# Reshaping a Nanobody Interface on a Peroxiredoxin

The target was a peroxiredoxin from the Telluria group; the sequence shown may be one domain of it.

Target sequence: MQANQKVLYTGKTRTSGSGRDGGSGRSDDGRLEVGLSTAGGKGNGTNPEQLLGVGWAACYISALHFAGKEFGVVLPQGAVVDAEVDLVHGDDGYGLQARLDVHIPGVDLETARKLVERAHQTCPYSKALSKTTQLVTRVL

Starting nanobody sequence: QVQLQESGGGLVQAGGSLRLSCVASGRSISADMMVWFRQAPGKERKFVAAILEERTHYAESVKGRFTISRDNAKNTVHLQMNSLKPEDTAVYYCHSDLWVLGLEYWGKGTQVTVSS

The predicted pose of the binder on its target:
């Protein structure tokens, strides 16, 4: 059991229908509405891997700026994270692995590497997923 | 809904020490990054020190002389300033940042003046 935790925010969603093959997802507050379609198929919907990629990258970009403030470095706007989330199958069954390509304009490579490492230590997605997901991060 | 109040500034001779305090009200700041900034007359506000959980970071110009700390039970952050120099003269601002919710607050500042 996790002790001494405080809930700061709860995102609430409802997902229904055929799931990956044709479901939909909505948030209680109306800020999220997505359709789902089979990955690699012809539908117009998104998929769990893309949603994870956006969620992780959005949180991570904020963690980069936060790390900048922590180090006393002001980051210009324009950081980009390109996420690739693999749905894999192996001896342990289905799983995930990922790659994050991080672009931080306006900082030198040494500083960028420190920010990237620190951001992974702070980002809730990175912390939650790093135990079970192979992750490669590249600073470009 | 956070208000930050700095105290502990004043006039001190070079080589002396001061301890700044920043008391928060309105909510717990235990999850926030707490940062001290300073601003000398006619200059931009500059980073001095930050604390996030147990991790601390310092501007190079103050490393080894200043120590940031926090007391979550009293909702307070401190800046212990030792071996003060005239160039440390500035208004010192306390800043809180709960980044996951986009909540940032600033104190009104406290004057520190270091005489030769």
């Amino acid at each position: 059991m996790q002790a001494n935790q405080k809930v700061l925010y709860t995102g609430k969603t409802r997902t229904s229908g055929s799931g990956r093959d044709g479901g939909s997802g909505r948030s209680d507050d109306g800020r999220l509405e997505v359709g789902l379609s089979t990955a690699g198929g012809k539908g117009n919907g998104t998929n769990p891997e893309q949603l994870l990629g956006v969620g992780w990258a959005a949180c991570y970009i904020s963690a980069l700026h936060f790390a900048g403030k922590e180090f006393g470095v002001v980051l210009p706007q324009g950081a980009v994270v390109d996420a690739e989330v693999d749905l894999v199958h192996g001896d342990d069954g289905y799983g995930l692995q990922a790659r994050l390509d991080v672009h931080i304009p306006g900082v030198d490579l040494e500083t960028a590497r420190k920010l990237v490492e620190r951001a992974h230590q702070t980002c809730p997605y990175s912390k939650a997923l790093s135990k079970t997901t192979q992750l490669v991060t590249r600073v470009l | 809904q956070v208000q930050l109040q700095e105290s502990g500034g004043g006039l001190v001779q070079a080589g002396g020490s001061l301890r700044l305090s920043c008391v928060a009200s309105g909510r717990s700041i235990s999850a926030d990054m707490m940062v001290w900034f300073r601003q000398a007359p006619g200059k931009e506000r500059k980073f001095v020190a930050a604390i996030l959980e147990e991790r601390t970071h310092y501007a190079e110009s103050v490393k080894g002389r200043f120590t940031i700390s926090r007391d979550n039970a009293k909702n307070t952050v401190h800046l212990q300033m030792n071996s003060l120099k005239p160039e440390d003269t500035a208004v010192y601002y306390c800043h809180s940042d709960l980044w996951v919710l986009g909540l940032e607050y600033w104190g009104k500042g406290t004057q520190v003046t270091v005489s030769s």

All structures and binding outcomes described here were computed, not measured in a laboratory. Residues are numbered sequentially along each chain shown, not by an antibody numbering scheme.

## CDR2 beside E70 and F71

The first design carried the substitution H57Y. In the starting nanobody, which served as the template, H57 sat in CDR2, where it formed a hydrogen bond to the target's E70 and rested against E70 and F71. For binding to the target, H57Y was predicted to be harmful. Y57 still lay against both target residues, but the hydrogen bond was gone. Since the packing survived, losing that polar link to an acidic residue was one possible cause. The template kept H57.

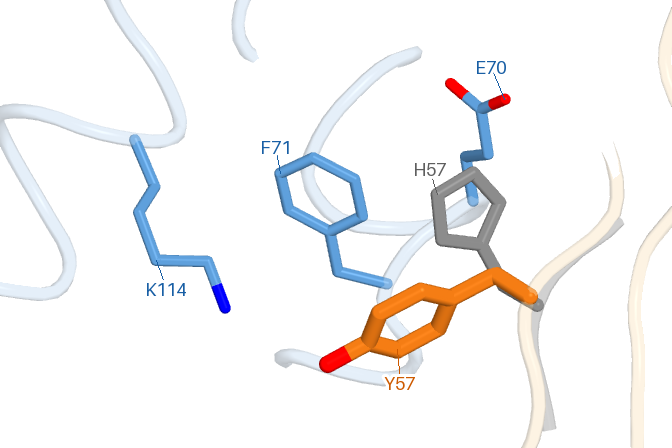
Close-up of H57Y, with the old side chain in gray, the new one in orange and the target's E70, F71 and K114 in blue. Each close-up shows one of several predicted models, with close polar atoms joined by dashes; the description keeps to bonds found in a majority of the models.

The next design tested A50V, also in CDR2. A50 was a small side chain in contact with the target's E70. A50V against the target was predicted to be strongly unfavorable. V50 still met E70, but contacts were lost around it: the binder's V35 no longer touched K69, and its F47 no longer reached E70 or F71. Valine is bulkier than alanine, so crowding that disturbed the neighboring residues was a reasonable inference. A50 was retained.

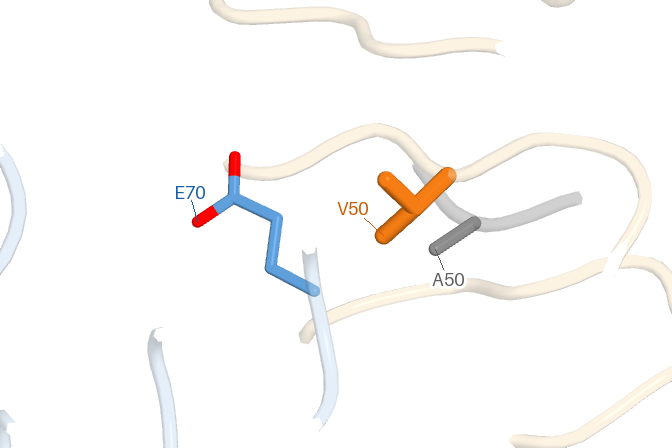
Close-up of A50V, with the target's E70 drawn.

## CDR1 at position 31

The substitution A31D placed an acidic residue in CDR1, where A31 had made no steady contact with the target. Per the model, A31D probably boosted affinity for the target. D31 made no steady contact either. Elsewhere, the binder's L101 gained a contact with the target's L8, while F47 lost its contact with E70 and H57 lost its hydrogen bond to the same residue. These changes did not clearly explain the gain. They did show that a predicted improvement could occur without the H57 hydrogen bond. A31D was carried forward, and every later design was built on a template containing D31.

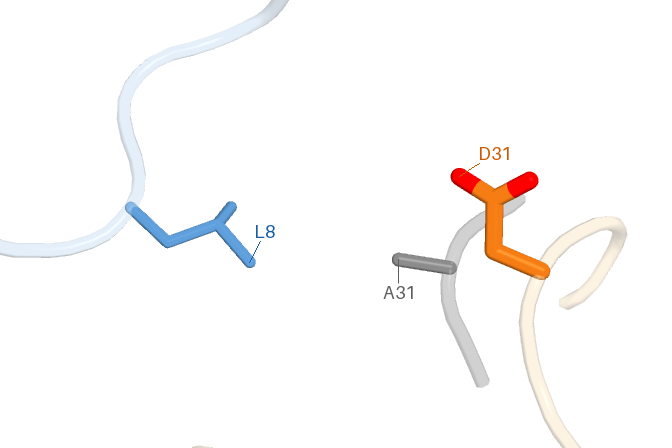
Close-up of A31D, with the target's L8 drawn.

## CDR2 again: positions 57 and 50

H57L replaced histidine with a purely hydrophobic side chain. In the new template, H57 rested against the target's E70 and F71 without a hydrogen bond. The design with H57L was predicted to bind far more weakly than the template. L57 touched the same two target residues, and the binder's F37 gained a contact with V74. However, V35 lost K69, F47 lost F71 and A50 lost E70. Leucine lacks histidine's polar ring, which may have suited it poorly to a site beside acidic E70. H57 stayed in place.

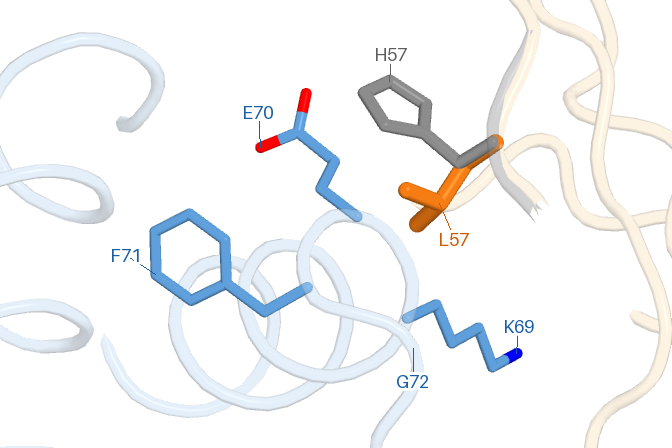
Close-up of H57L, with the old binder laid onto the new pose and the target's K69, E70, F71 and G72 drawn.

A50I then tried a larger hydrophobic residue at the position where A50 met the target's E70. The binder bearing A50I was predicted to underperform the template by a wide margin. The model did not place I50 reliably enough for its contacts to be read. As with valine, the likeliest explanation was size: the position seemed to have little room beyond a methyl group. The template was left unchanged.

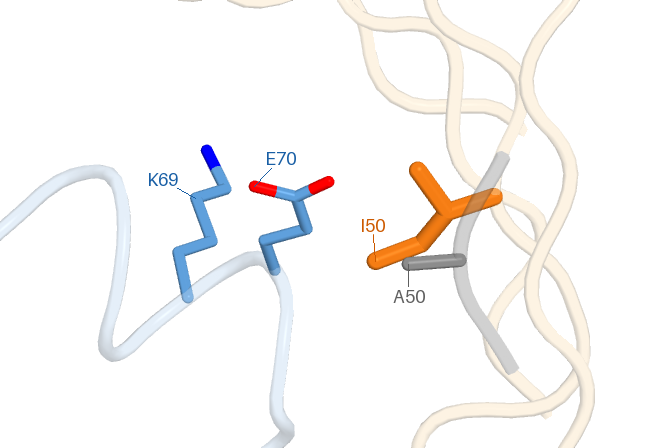
Close-up of A50I, with the target's K69 and E70 drawn.

## CDR1 against F66, K69 and E70

M33 in CDR1 lay across three target residues, F66, K69 and E70, and the next substitution was M33I. For binding to the target, M33I was predicted to be harmful. I33 kept all three contacts, although the binder's D97, in CDR3, lost its contact with F66. Isoleucine is shorter than methionine and branched close to the backbone, so it may have filled the same space less well. M33 was kept.

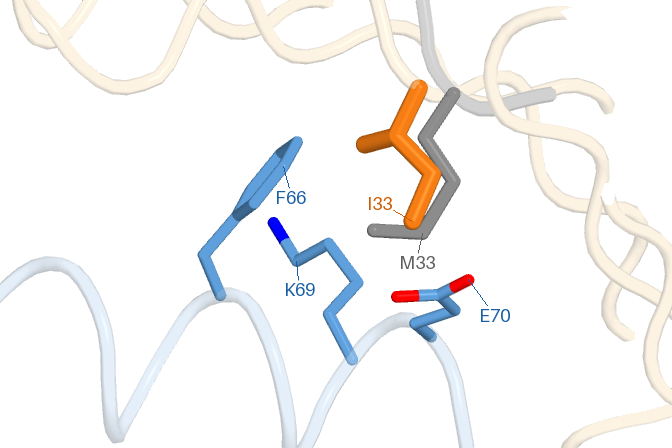
Close-up of M33I, with the target's F66, K69 and E70 drawn.

## CDR3 near L8 and Y9

L101M exchanged one hydrophobic side chain for another in CDR3. In the template, L101 rested against the target's L8. L101M against the target was predicted to have no appreciable effect. M101 kept L8 and added a contact with Y9. Both side chains are flexible and nonpolar, which may be why the exchange mattered so little; the extra contact brought no predicted gain. With no improvement to carry forward, the template retained L101.

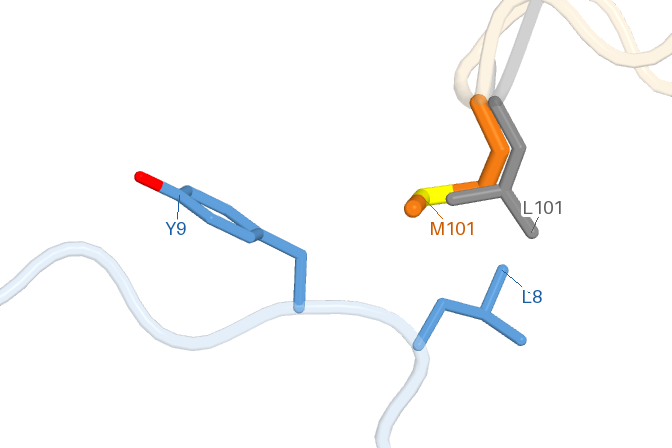
Close-up of L101M, with the target's L8 and Y9 drawn.

Next door, V100F introduced a large aromatic ring. V100 had made only a marginal contact with the target's L8. Per the model, V100F probably did not alter affinity for the target. F100 remained just as marginal a neighbor of L8. The added bulk apparently found no new surface to cover, consistent with a position at the edge of the interface. V100 remained in the template.

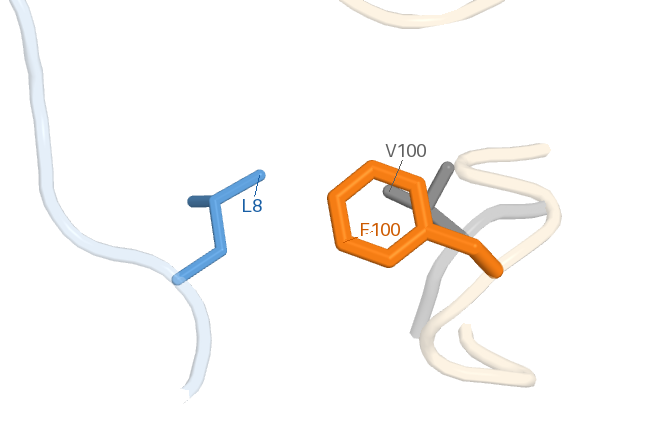
Close-up of V100F, with the target's L8 drawn.

## CDR2 again: charge, shape and size

A50R put a long, positively charged side chain where A50 touched the target's acidic E70. The design with A50R was predicted to bind far more weakly than the template. R50 had no reliably modelled position, so no new contact could be assigned to it. Opposite charges attract, but any such benefit did not show in the prediction. The side chain's size probably outweighed it, in line with the valine and isoleucine results. A50 was retained.

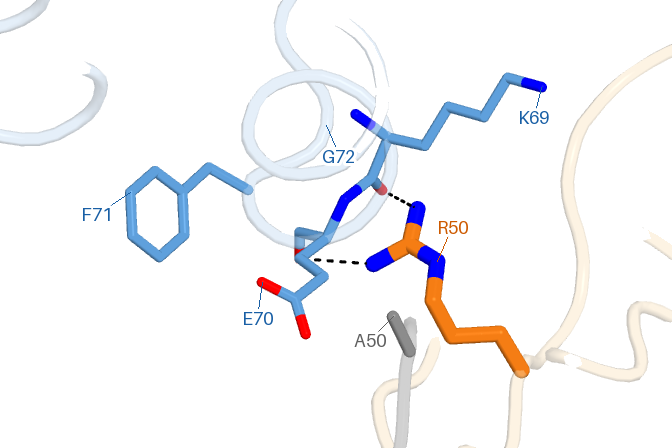
Close-up of A50R, with the target's K69, E70, F71 and G72 drawn.

H57I returned to the position resting against the target's E70 and F71, this time with a branched hydrophobic residue. The binder bearing H57I was predicted to fall well short of the template. I57 kept E70 but lost F71. The binder's V35, F47 and A50 also lost their contacts with K69, F71 and E70, respectively, as they had with H57L. A nonpolar side chain again seemed a poor substitute for histidine here. The template kept H57.

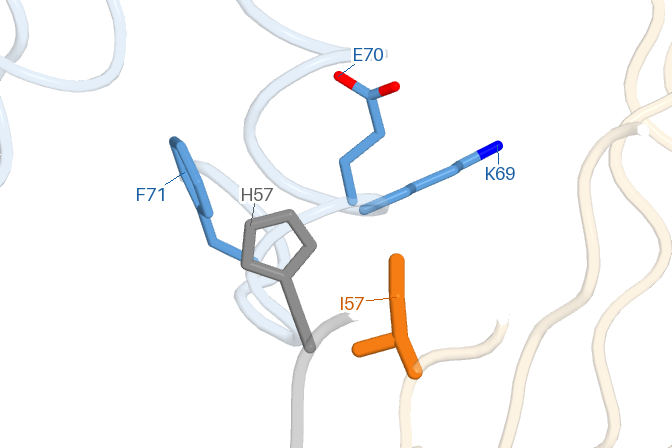
Close-up of H57I, with the target's K69, E70 and F71 drawn.

L52I was a subtle change of shape. L52, also in CDR2, lay against the target's F66 and E70. For binding to the target, L52I was predicted to be inconsequential. I52 made the same two contacts. Leucine and isoleucine have the same number of atoms and similar hydrophobicity, which fits the absence of a predicted change. L52 stayed in the template.

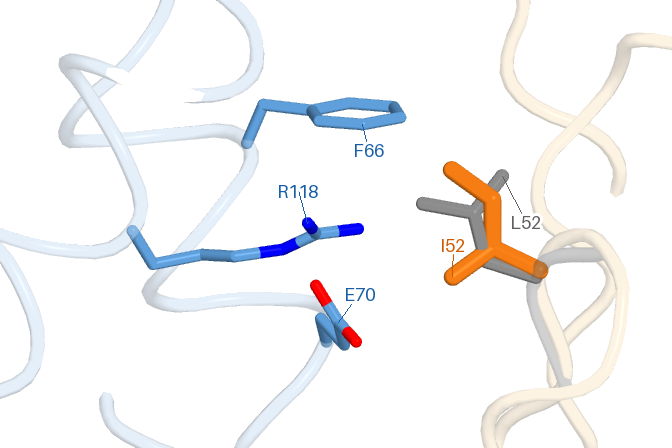
Close-up of L52I, with the target's F66, E70 and R118 drawn.

## The L8 contact in CDR3

L101Q tested a polar side chain at the position where L101 rested against the target's L8. L101Q against the target was predicted to have no clear effect. Q101 still touched L8. Glutamine is less hydrophobic than leucine, so the result suggested that this contact did not depend strongly on a greasy side chain. L101 was kept.

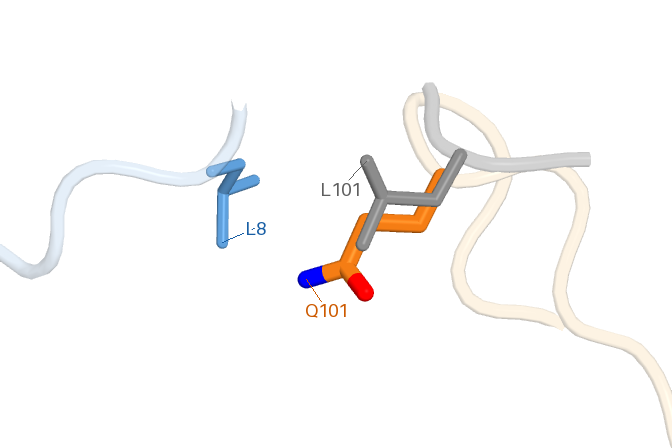
Close-up of L101Q, with the target's L8 drawn.

## CDR2 and its neighboring contacts

A50L placed another larger hydrophobic residue at the small position facing the target's E70. Per the model, A50L probably lowered affinity for the target substantially. L50 lost E70 and made only a slight contact with K69. Around it, the binder's V35 lost K69, F47 lost F71 and R55 lost R118. Crowding remained the simplest inference, because every larger side chain tried here had carried a severe predicted penalty. The template retained A50.

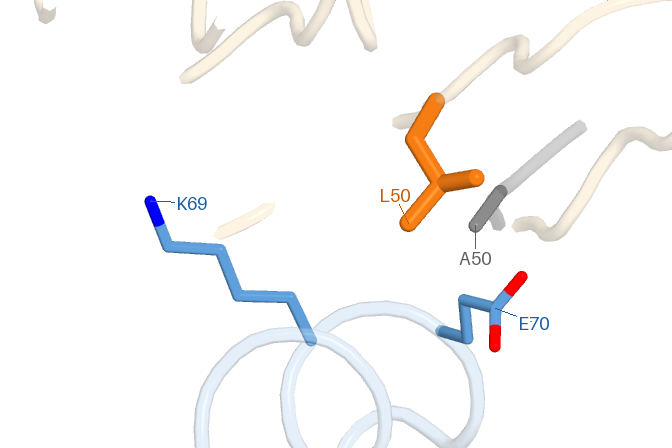
Close-up of A50L, with the target's K69 and E70 drawn.

H57R offered a positive charge to E70 from the position where H57 touched the target's E70 and F71. The design with H57R was predicted to bind much more weakly than the template. R57 kept both contacts, yet V35 lost K69, F47 lost F71 and A50 lost E70. Arginine is longer than histidine, and its size may have offset any attraction to the acidic residue. H57 was retained.

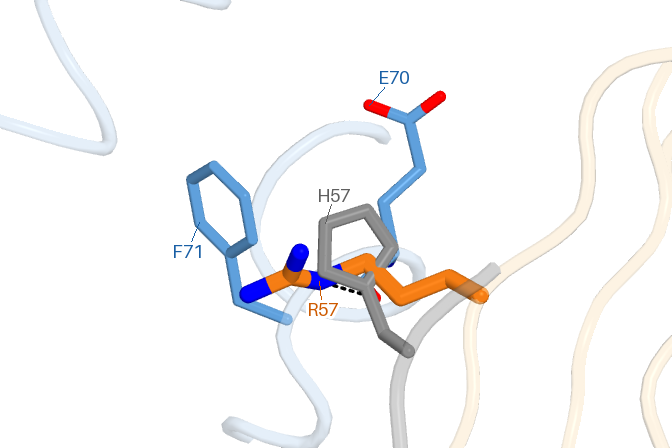
Close-up of H57R, with the target's E70 and F71 drawn.

H57W put a large aromatic side chain at the same position, again replacing a histidine in contact with the target's E70 and F71. The binder bearing H57W was predicted to underperform the template badly. W57's side chain formed a hydrogen bond to the backbone of E70 and lay against that residue, but contact with F71 was lost. The same three binder neighbors, V35, F47 and A50, lost their contacts as well. Tryptophan's bulk probably suited the site poorly, and the new hydrogen bond did not compensate. The template was unchanged.

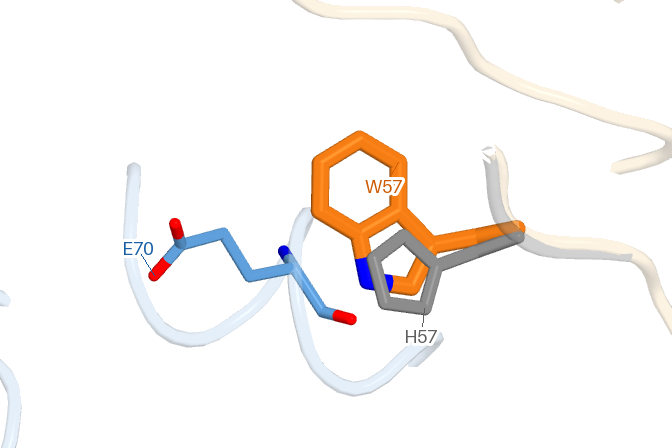
Close-up of H57W, with the old binder laid onto the new pose and the target's E70 drawn.

R55Y exchanged a charged side chain in CDR2 for a neutral aromatic one. R55 formed a salt bridge with the target's E70 and lay against R118, whose like charge was close by. For binding to the target, R55Y was predicted to be harmful. Y55 kept the contact with R118 but lost the salt bridge. Elsewhere, F47 gained a contact with E70, and H57 regained its hydrogen bond to that residue. Losing the opposite-charge pairing may have cost more than those gains and the relief from R118 returned. R55 was kept.

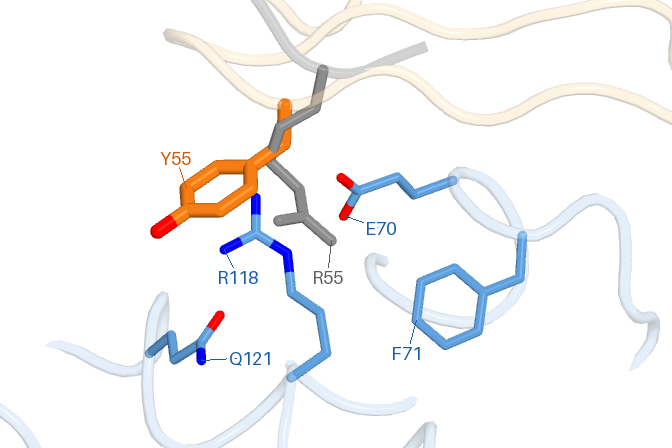
Close-up of R55Y, with the target's E70, F71, R118 and Q121 drawn.

## The CDR3 charge facing K69

D97Q removed a negative charge from CDR3. D97 formed a salt bridge with the target's K69 and also touched F66. D97Q against the target was predicted to be strongly unfavorable. Q97 touched the same two residues and formed a hydrogen bond to K69, but it could not restore the salt bridge. With the contacts otherwise preserved, the missing negative charge was the most plausible cause. D97 remained.

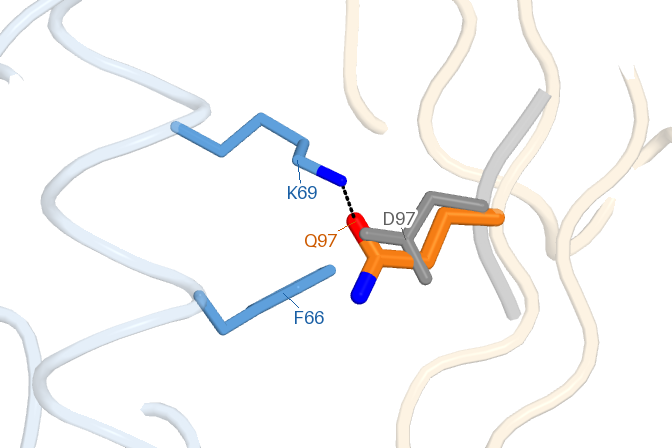
Close-up of D97Q, with the target's F66 and K69 drawn.

## CDR2 facing F66

L52Y introduced an aromatic residue where L52 lay against the target's F66 and E70. Per the model, L52Y probably boosted affinity for the target. Y52 kept F66 but lost its contact with E70. An aromatic ring may have suited F66 better than leucine's aliphatic side chain did. L52Y was carried forward alongside A31D.

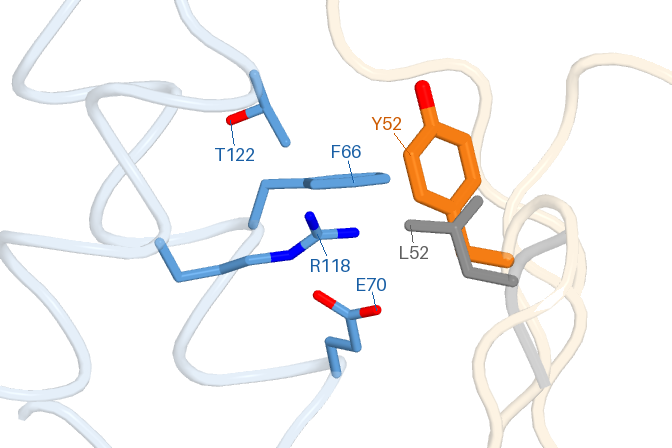
Close-up of L52Y, with the target's F66, E70, R118 and T122 drawn.

## The completed interface

The overall best design combined A31D and L52Y, and it was predicted to bind more strongly than the starting nanobody. Its interface was modelled with moderate confidence. In this model, D31 formed a salt bridge with the target's K6, a contact not seen when A31D was introduced.

Final nanobody sequence: QVQLQESGGGLVQAGGSLRLSCVASGRSISDDMMVWFRQAPGKERKFVAAIYEERTHYAESVKGRFTISRDNAKNTVHLQMNSLKPEDTAVYYCHSDLWVLGLEYWGKGTQVTVSS

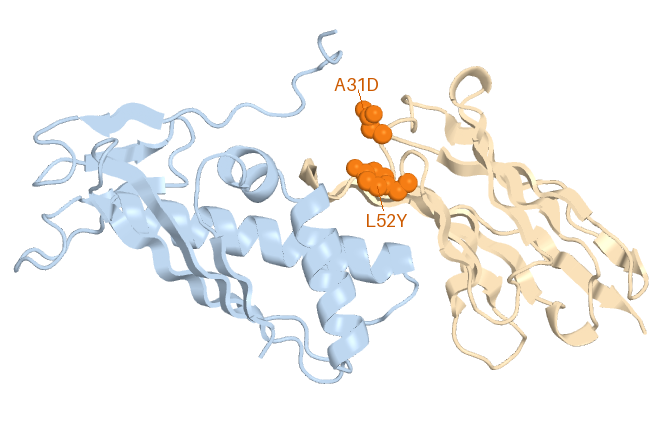
The whole final complex, with the target in pale blue, the binder in pale orange and the side chains that differ from the start, D31 and Y52, as orange spheres.

## What this target wanted from a binder

The predictions favored a negative charge facing K69. D97 supplied it, and even glutamine, which kept a hydrogen bond, was a poor replacement. E104 also formed a salt bridge with K69, and H95 a hydrogen bond, but neither was tested by substitution. At position 31, aspartate was favored over alanine, possibly because of K6.

Around F66, the predictions favored methionine at position 33 over isoleucine, and tyrosine at position 52 over leucine or isoleucine. W99 reached S62, A63, F66, T122 and P124, making it a broad hydrophobic contact worth preserving, although it too was untested.

Beside E70 and F71, the advice was stricter. Position 50 favored alanine, and larger side chains were best avoided, whether hydrophobic or charged. Position 57 favored histidine over every aromatic, aliphatic or charged replacement tried; its hydrogen bond to E70 was not essential, since it was absent from the final model. Arginine was favored over tyrosine at position 55, but the reason was less certain, because its salt bridge with E70 was also missing from the final model.

Positions 100 and 101, near L8, tolerated the changes tried and offered no predicted gain. Contact counts alone were a poor guide: several substitutions kept their own contacts while the prediction worsened, often as neighboring residues lost theirs.